Student: The target is an actinomycete deazaflavin-dependent nitroreductase. What is its site like?

Tutor: Helices, strands and loops form a surface of methionines and aromatic rings, interspersed with polar and charged residues.

Student: The target sequence is MTTEQRNALNQQVIDQFREQGGTGPIGEMMHADRMVLLTHTGARTGTRRTTPMGFWRLDGDRVCVVASNMGAVHAPDWYHNVVAHPEVTVELGAERYAATAVPVTGAERDRLWAELLTAAPFFADHEKQAGRTIPLVELRRRP

The starting binder, our first reference, is MTKKEKIKKALKKIEKDIEMELDFILFFILEYGESDDDEDEEEVIERAKKKYFKLMIKLKIVRWLLKQ

A model of the two together, with the target as the first chain:
Amino acid sequence: MTTEQRNALNQQVIDQFREQGGTGPIGEMMHADRMVLLTHTGARTGTRRTTPMGFWRLDGDRVCVVASNMGAVHAPDWYHNVVAHPEVTVELGAERYAATAVPVTGAERDRLWAELLTAAPFFADHEKQAGRTIPLVELRRRP
Amino acid sequence: MTKKEKIKKALKKIEKDIEMELDFILFFILEYGESDDDEDEEEVIERAKKKYFKLMIKLKIVRWLLKQ
């Protein structure tokens, strides 16, 4: 699959998510209910990009995304983008809102990570493979 | 809860865990499609595709077991 093919599929997922109001099935394998659309600014380029990604509600209702990069040694580009430019736009269900991307650190990160692993145990494998602490990022709603 | 009910509950948990990981792999592959950058993405993408394949086989087996 070429980069152009992946970009086209990405846009199709985004379009479908928006058409369905962020609920229901997308294709055979994806569900809009299990993803957010994150609009973030390239750390080097300044170009805005919208990326579909899985999310988890932790500690009640804190919306979090996980920068595991499938256990690769380096974090994904979107993580570096939100560290450089923490003001993002989140689309979740039928809502679209401004948010601040806040990496969770220390004991609070460890507590939320343990909760995450009950819902998504495969992240433990990613952390072992990466040999690093996987960033957990809260998408904190802004008024 | 009976032994049979505990086994079914465990299999449903495994099914959901696999489905969630498959979703994550698809999002990961889509994410990698737009970089201004280049390149050792081929190895990372190929590992993701292999993992996807193995998980699909495992999912089919788990779903078959749930039907029994």

How do we judge an edit?

Tutor: Every structure and every effect on binding here is a computed prediction, not a measurement. Each variant is compared with the reference, the best design so far.

Student: What happens with F to L at position 27 and Y to F at position 52?

Tutor: The pair is predicted to strengthen binding and becomes the reference. Binder L27 keeps the ring's contacts with target M30, M35 and M53, trading G54 for P52. Position 52, in the binder's second helix, loses a faint touch on target M29. Leucine may fit the hydrophobic patch better, but neither edit is tested alone.

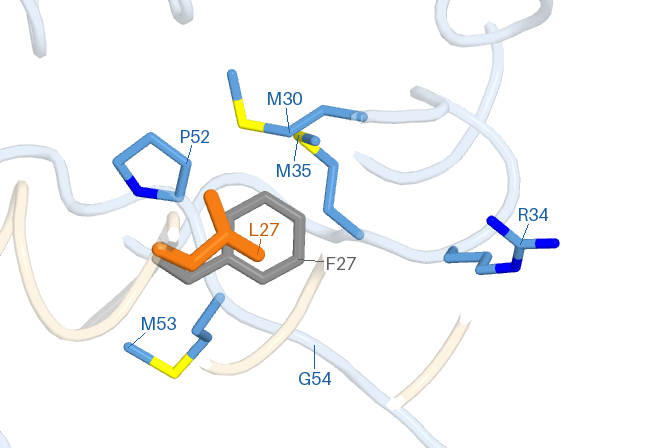
F to L at position 27 beside target M30, M35, P52 and M53, with the old side chain gray, the new orange and target residues blue. Throughout, dashed lines are the polar contacts of just the one model drawn; the text goes by what most predictions agree on, which may be fewer bonds.

Student: And K to I at position 16?

Tutor: Predicted binding is essentially unchanged, so the reference stays. Neither side chain makes lasting contact with the target from this spot on the first helix.

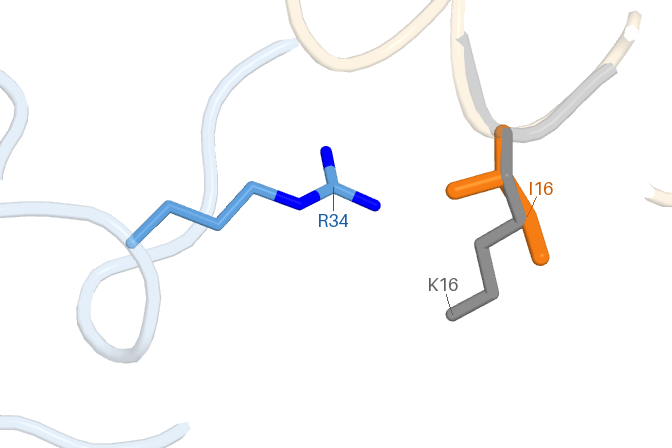
K to I at position 16, with target R34.

Student: What about L to W at position 30 with R to L at position 47?

Tutor: These are predicted to weaken binding and are dropped. Binder W30 adds target V13 to its contacts with L9 and M30, while position 47 stops grazing target M70, G71 and Q129. Salt bridges from binder E19 and E34 also vanish, though D36 gains one. The bulky ring may shift the helix, or the arginine may be missed.

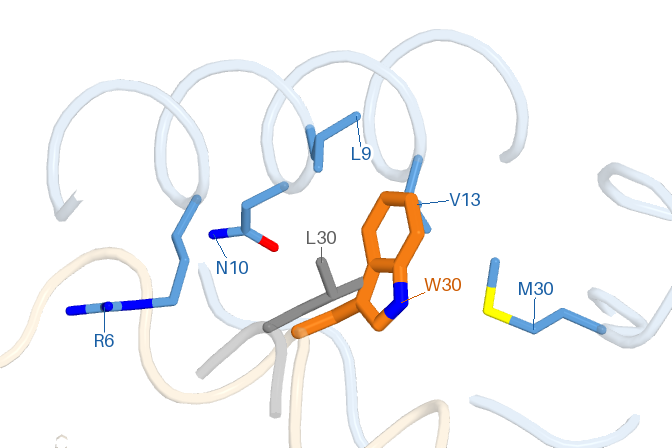
L to W at position 30, near target L9, V13 and M30.

Student: F to S at position 24 and K to V at position 51?

Tutor: Weaker binding is predicted, so neither is kept. Binder F24 nestles among target W56, M70, F122, F123 and H126, whereas serine reaches only F122. Position 51 merely loses a light touch on target D125. Emptying the aromatic pocket is the likelier cause, though the edits come together.

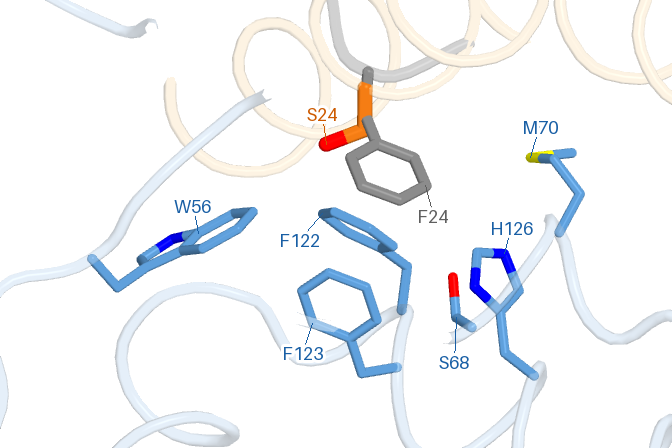
F to S at position 24, among target W56, M70, F122, F123 and H126.

Student: Take E to D at position 19, F to Y at position 28 and Y to W at position 32.

Tutor: Predicted binding holds level, and so does the reference. These conservative swaps preserve the contacts: position 19 pairs with target R34, position 28 lies against target N69 and M70, and position 32 hydrogen bonds through its backbone to target R6.

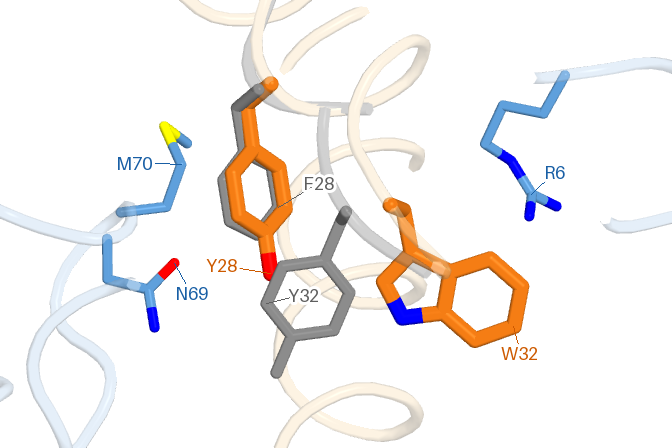
F to Y at position 28 and Y to W at position 32, with target R6, N69 and M70.

Student: How about M to G at position 20 and E to D at position 34?

Tutor: No real change in binding is predicted, and neither is adopted. Binder M20 rests on target W56, A120 and F122, while glycine only skims F122. In the binder's loop, D34 gives up a salt bridge to target R49 and touches target M1. The contacts don't explain why these losses cost so little.

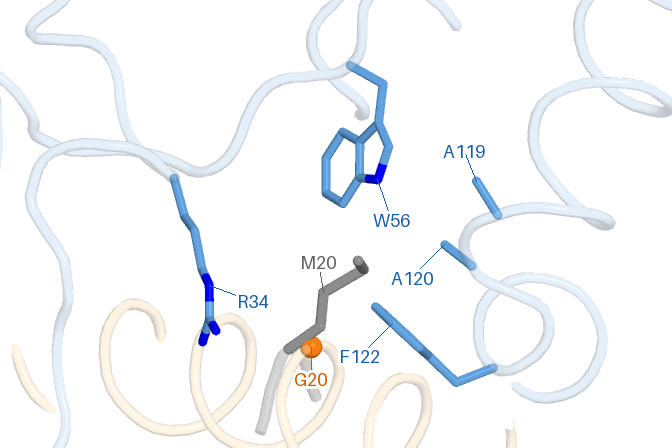
M to G at position 20, near target W56, A120 and F122.

Student: What does E to P at position 21 do?

Tutor: It is predicted to weaken binding sharply and is discarded. Binder E21 lies against target F122, but with proline no reliable bound arrangement emerges. Proline lacks the backbone NH that a helix needs, so it may distort the first helix.

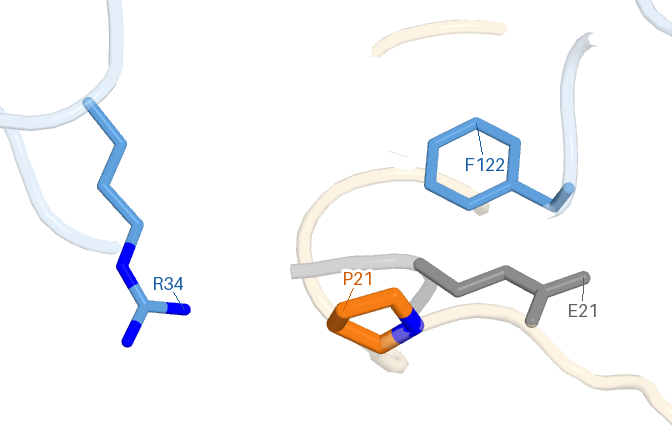
E to P at position 21, with target R34 and F122.

Student: And E to L at position 19?

Tutor: The predicted effect is negligible, leaving the reference in place. A salt bridge to target R34 gives way to a glancing contact with target M29, suggesting that this bridge is dispensable.

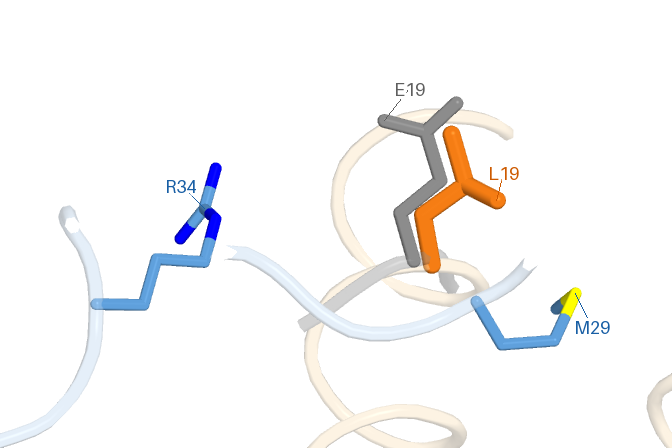
E to L at position 19, near target M29 and R34.

Student: E to R at position 21?

Tutor: This is predicted to weaken binding, so glutamate stays. Arginine still touches target F122 and adds a salt bridge to target D125, while binder E19 loses its bridge to target R34. Since that loss is tolerated in the previous variant, the contacts offer no clear explanation.

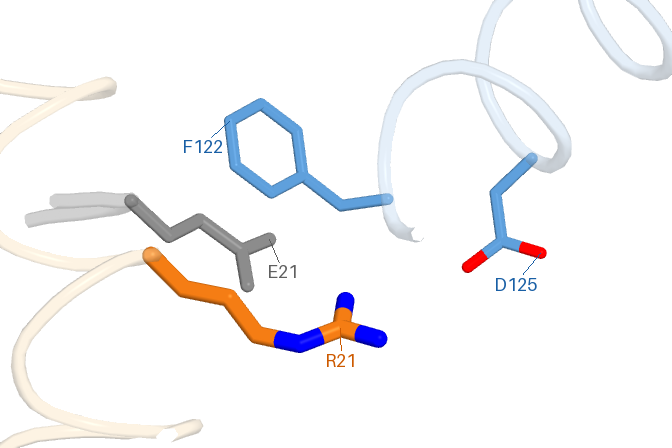
E to R at position 21, beside target F122 and D125.

Student: Consider E to F at position 19, F to A at position 28 and L to I at position 30.

Tutor: Binding is predicted to stay about the same, and the reference stands. Binder F19 swaps the target R34 bridge for packing on M29. Binder A28 keeps target M70 but loses N69, and binder I30 adds target N10 to L9 and M30. A ring at position 28 looks unnecessary, although gains could be masking a loss.

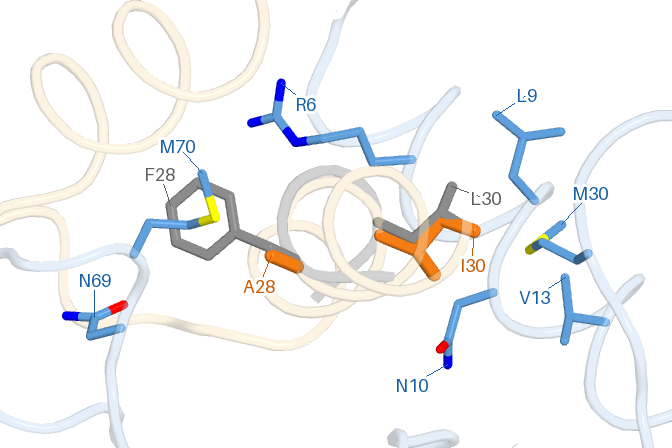
L to I at position 30 and F to A at position 28, with target L9, N10, M30, N69 and M70.

Student: What about E to Q at position 31?

Tutor: This edit is predicted to strengthen binding and joins the reference. The loop residue stays against target T51 and gains a hydrogen bond to the backbone of target P52. Glutamine's amide can donate to a backbone carbonyl, which charged glutamate cannot, and that plausibly explains the gain.

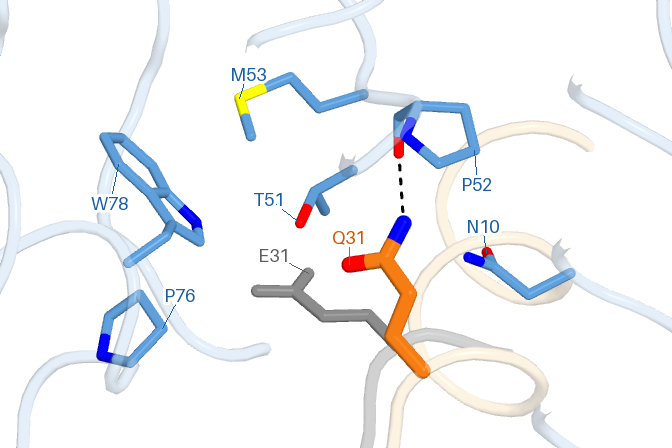
E to Q at position 31, beside target T51 and P52.

Student: I to R at position 29 with Y to E at position 32?

Tutor: Together they are predicted to weaken binding greatly and are set aside. Binder R29 makes a backbone hydrogen bond to target R6, which isoleucine only brushes, while position 32 moves its backbone bond from target R6 to R49. Binder D23 loses its bond to target H31. The new charges may reseat the binder unfavorably, but their effects can't be separated.

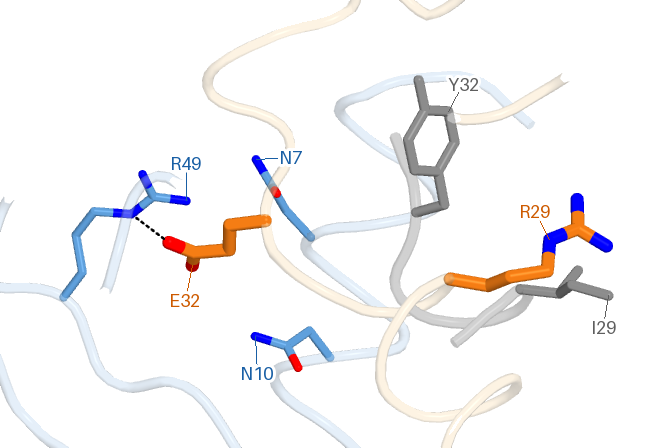
Y to E at position 32 and I to R at position 29, with the old binder overlaid on the new pose near target N7, N10 and R49.

Student: K to R at position 13 and G to K at position 33?

Tutor: Predicted binding hardly moves, so the reference is retained. Binder R13 turns a faint contact with target T118 into a hydrogen bond to its backbone. Where glycine skims target T3 and R6, binder K33 bonds to target N7 but sits near positively charged R49. Attraction and repulsion may cancel.

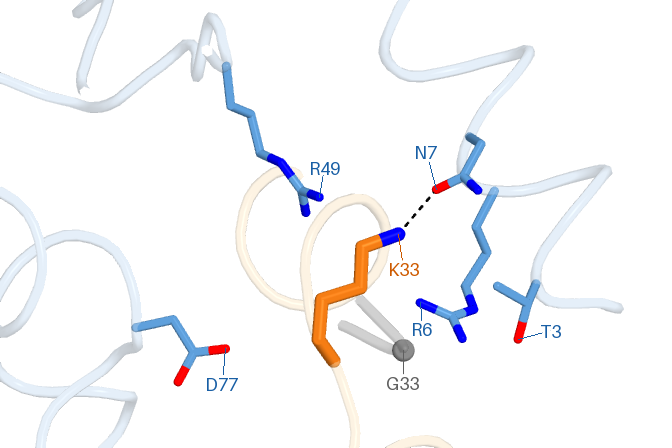
G to K at position 33, near target T3, R6, N7 and R49.

Student: And E to W at position 21 with Y to S at position 32?

Tutor: Much weaker binding is predicted, and both are dropped. Tryptophan touches target F122 just as glutamate does, while binder S32 loses the backbone bond to target R6. Either edit could be responsible, as both positions feature in other weakened variants.

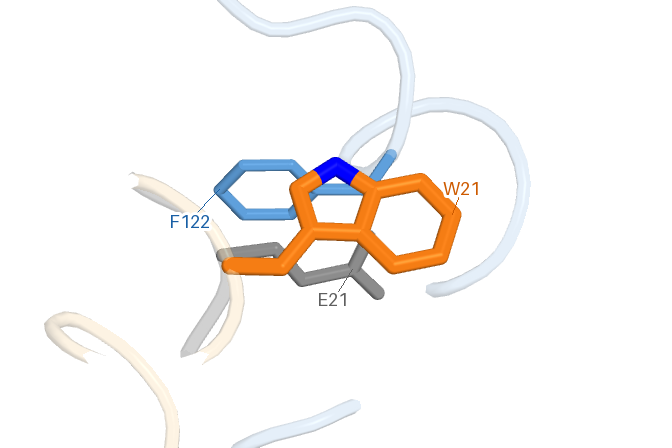
E to W at position 21, beside target F122.

Student: What of I to M at position 29 and Y to V at position 32?

Tutor: This pair is predicted to strengthen binding, giving a new reference. Binder M29 only grazes target M1 and R6, and V32 keeps the backbone bond to R6. Elsewhere, binder L30 gains target N10, and binder R47 bonds to the backbone of target M70. The gain may come from subtle repositioning, with neither edit isolated.

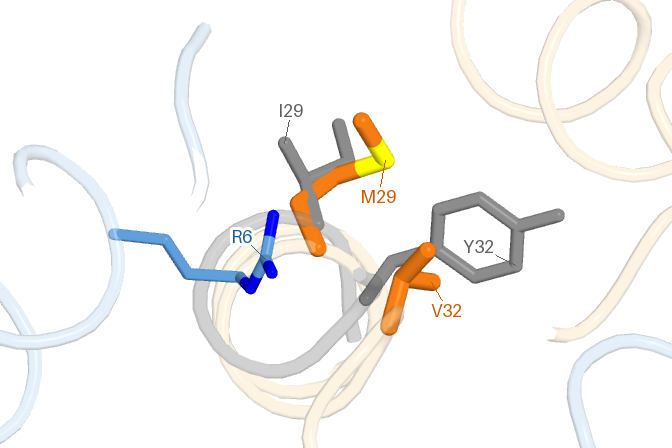
Y to V at position 32 and I to M at position 29, near target R6.

Student: How does E to L at position 19 fare on this reference?

Tutor: Again it leaves predicted binding much as it is and isn't kept. Both side chains make only marginal contact with target M29 and R34.

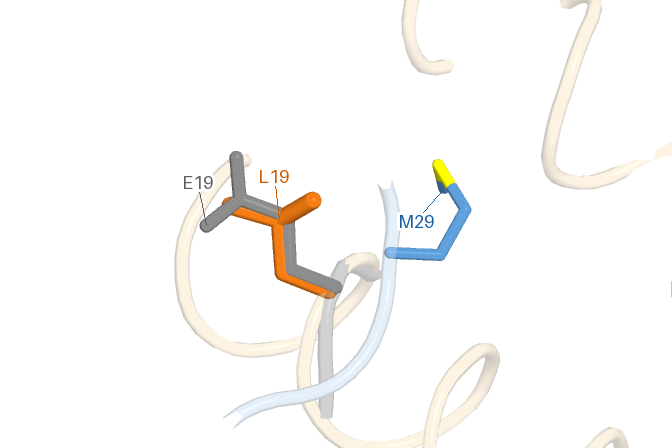
E to L at position 19, with target M29.

Student: What about D to E at position 23, F to R at position 28 and E to A at position 39?

Tutor: The combination is predicted to strengthen binding and is carried forward. Binder E23 preserves packing on target M30, the bond to H31's backbone and the R34 salt bridge. Binder R28 stays on target M70 and now hydrogen bonds to N69, despite the like charge of target R6 nearby. Position 39 has no stable contact either way. The N69 bond may help, but no edit can be singled out, and binder Q31 loses its bond to target P52.

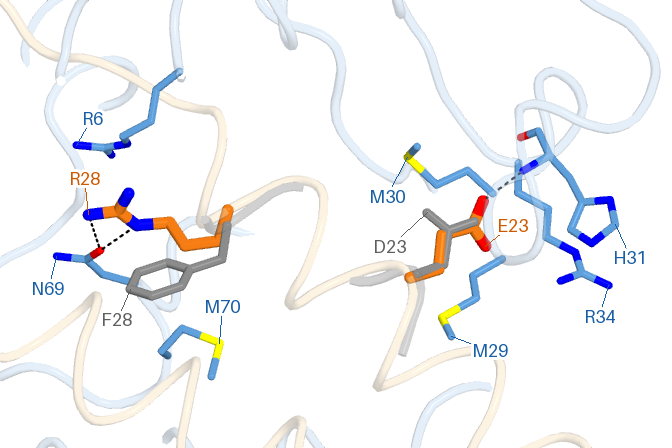
D to E at position 23 and F to R at position 28, with target R6, M30, H31, R34, N69 and M70.

Student: Which design is best overall?

Tutor: That last variant, with a confidently modelled interface and far stronger predicted binding than the start. Its sequence is MTKKEKIKKALKKIEKDIEMELEFILLRMLQVGESDDDADEEEVIERAKKKFFKLMIKLKIVRWLLKQ

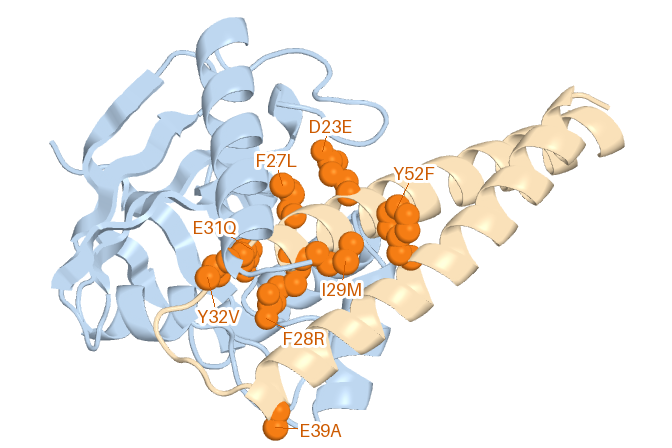
The final complex, with the target pale blue, the binder pale orange and side chains that differ from the start as orange spheres.

Student: So what does this target want from a binder?

Tutor: The predictions favor an intact helix with a hydrophobic face: phenylalanine at 24 in the pocket around target F122, leucine at 27 against target M30 and M35, and a moderately sized aliphatic residue at 30 by target L9. Around that core they favor glutamate at 21, an acid at 23 for target R34, and neutral glutamine at 31. Arginine at 28, methionine at 29 and valine at 32 are supported only in combination, while positions 16 and 19 appear tolerant.

Avoid proline or arginine at 21. Evidence from paired edits also argues against tryptophan at 21 or 30, serine at 24, arginine at 29, and glutamate or serine at 32.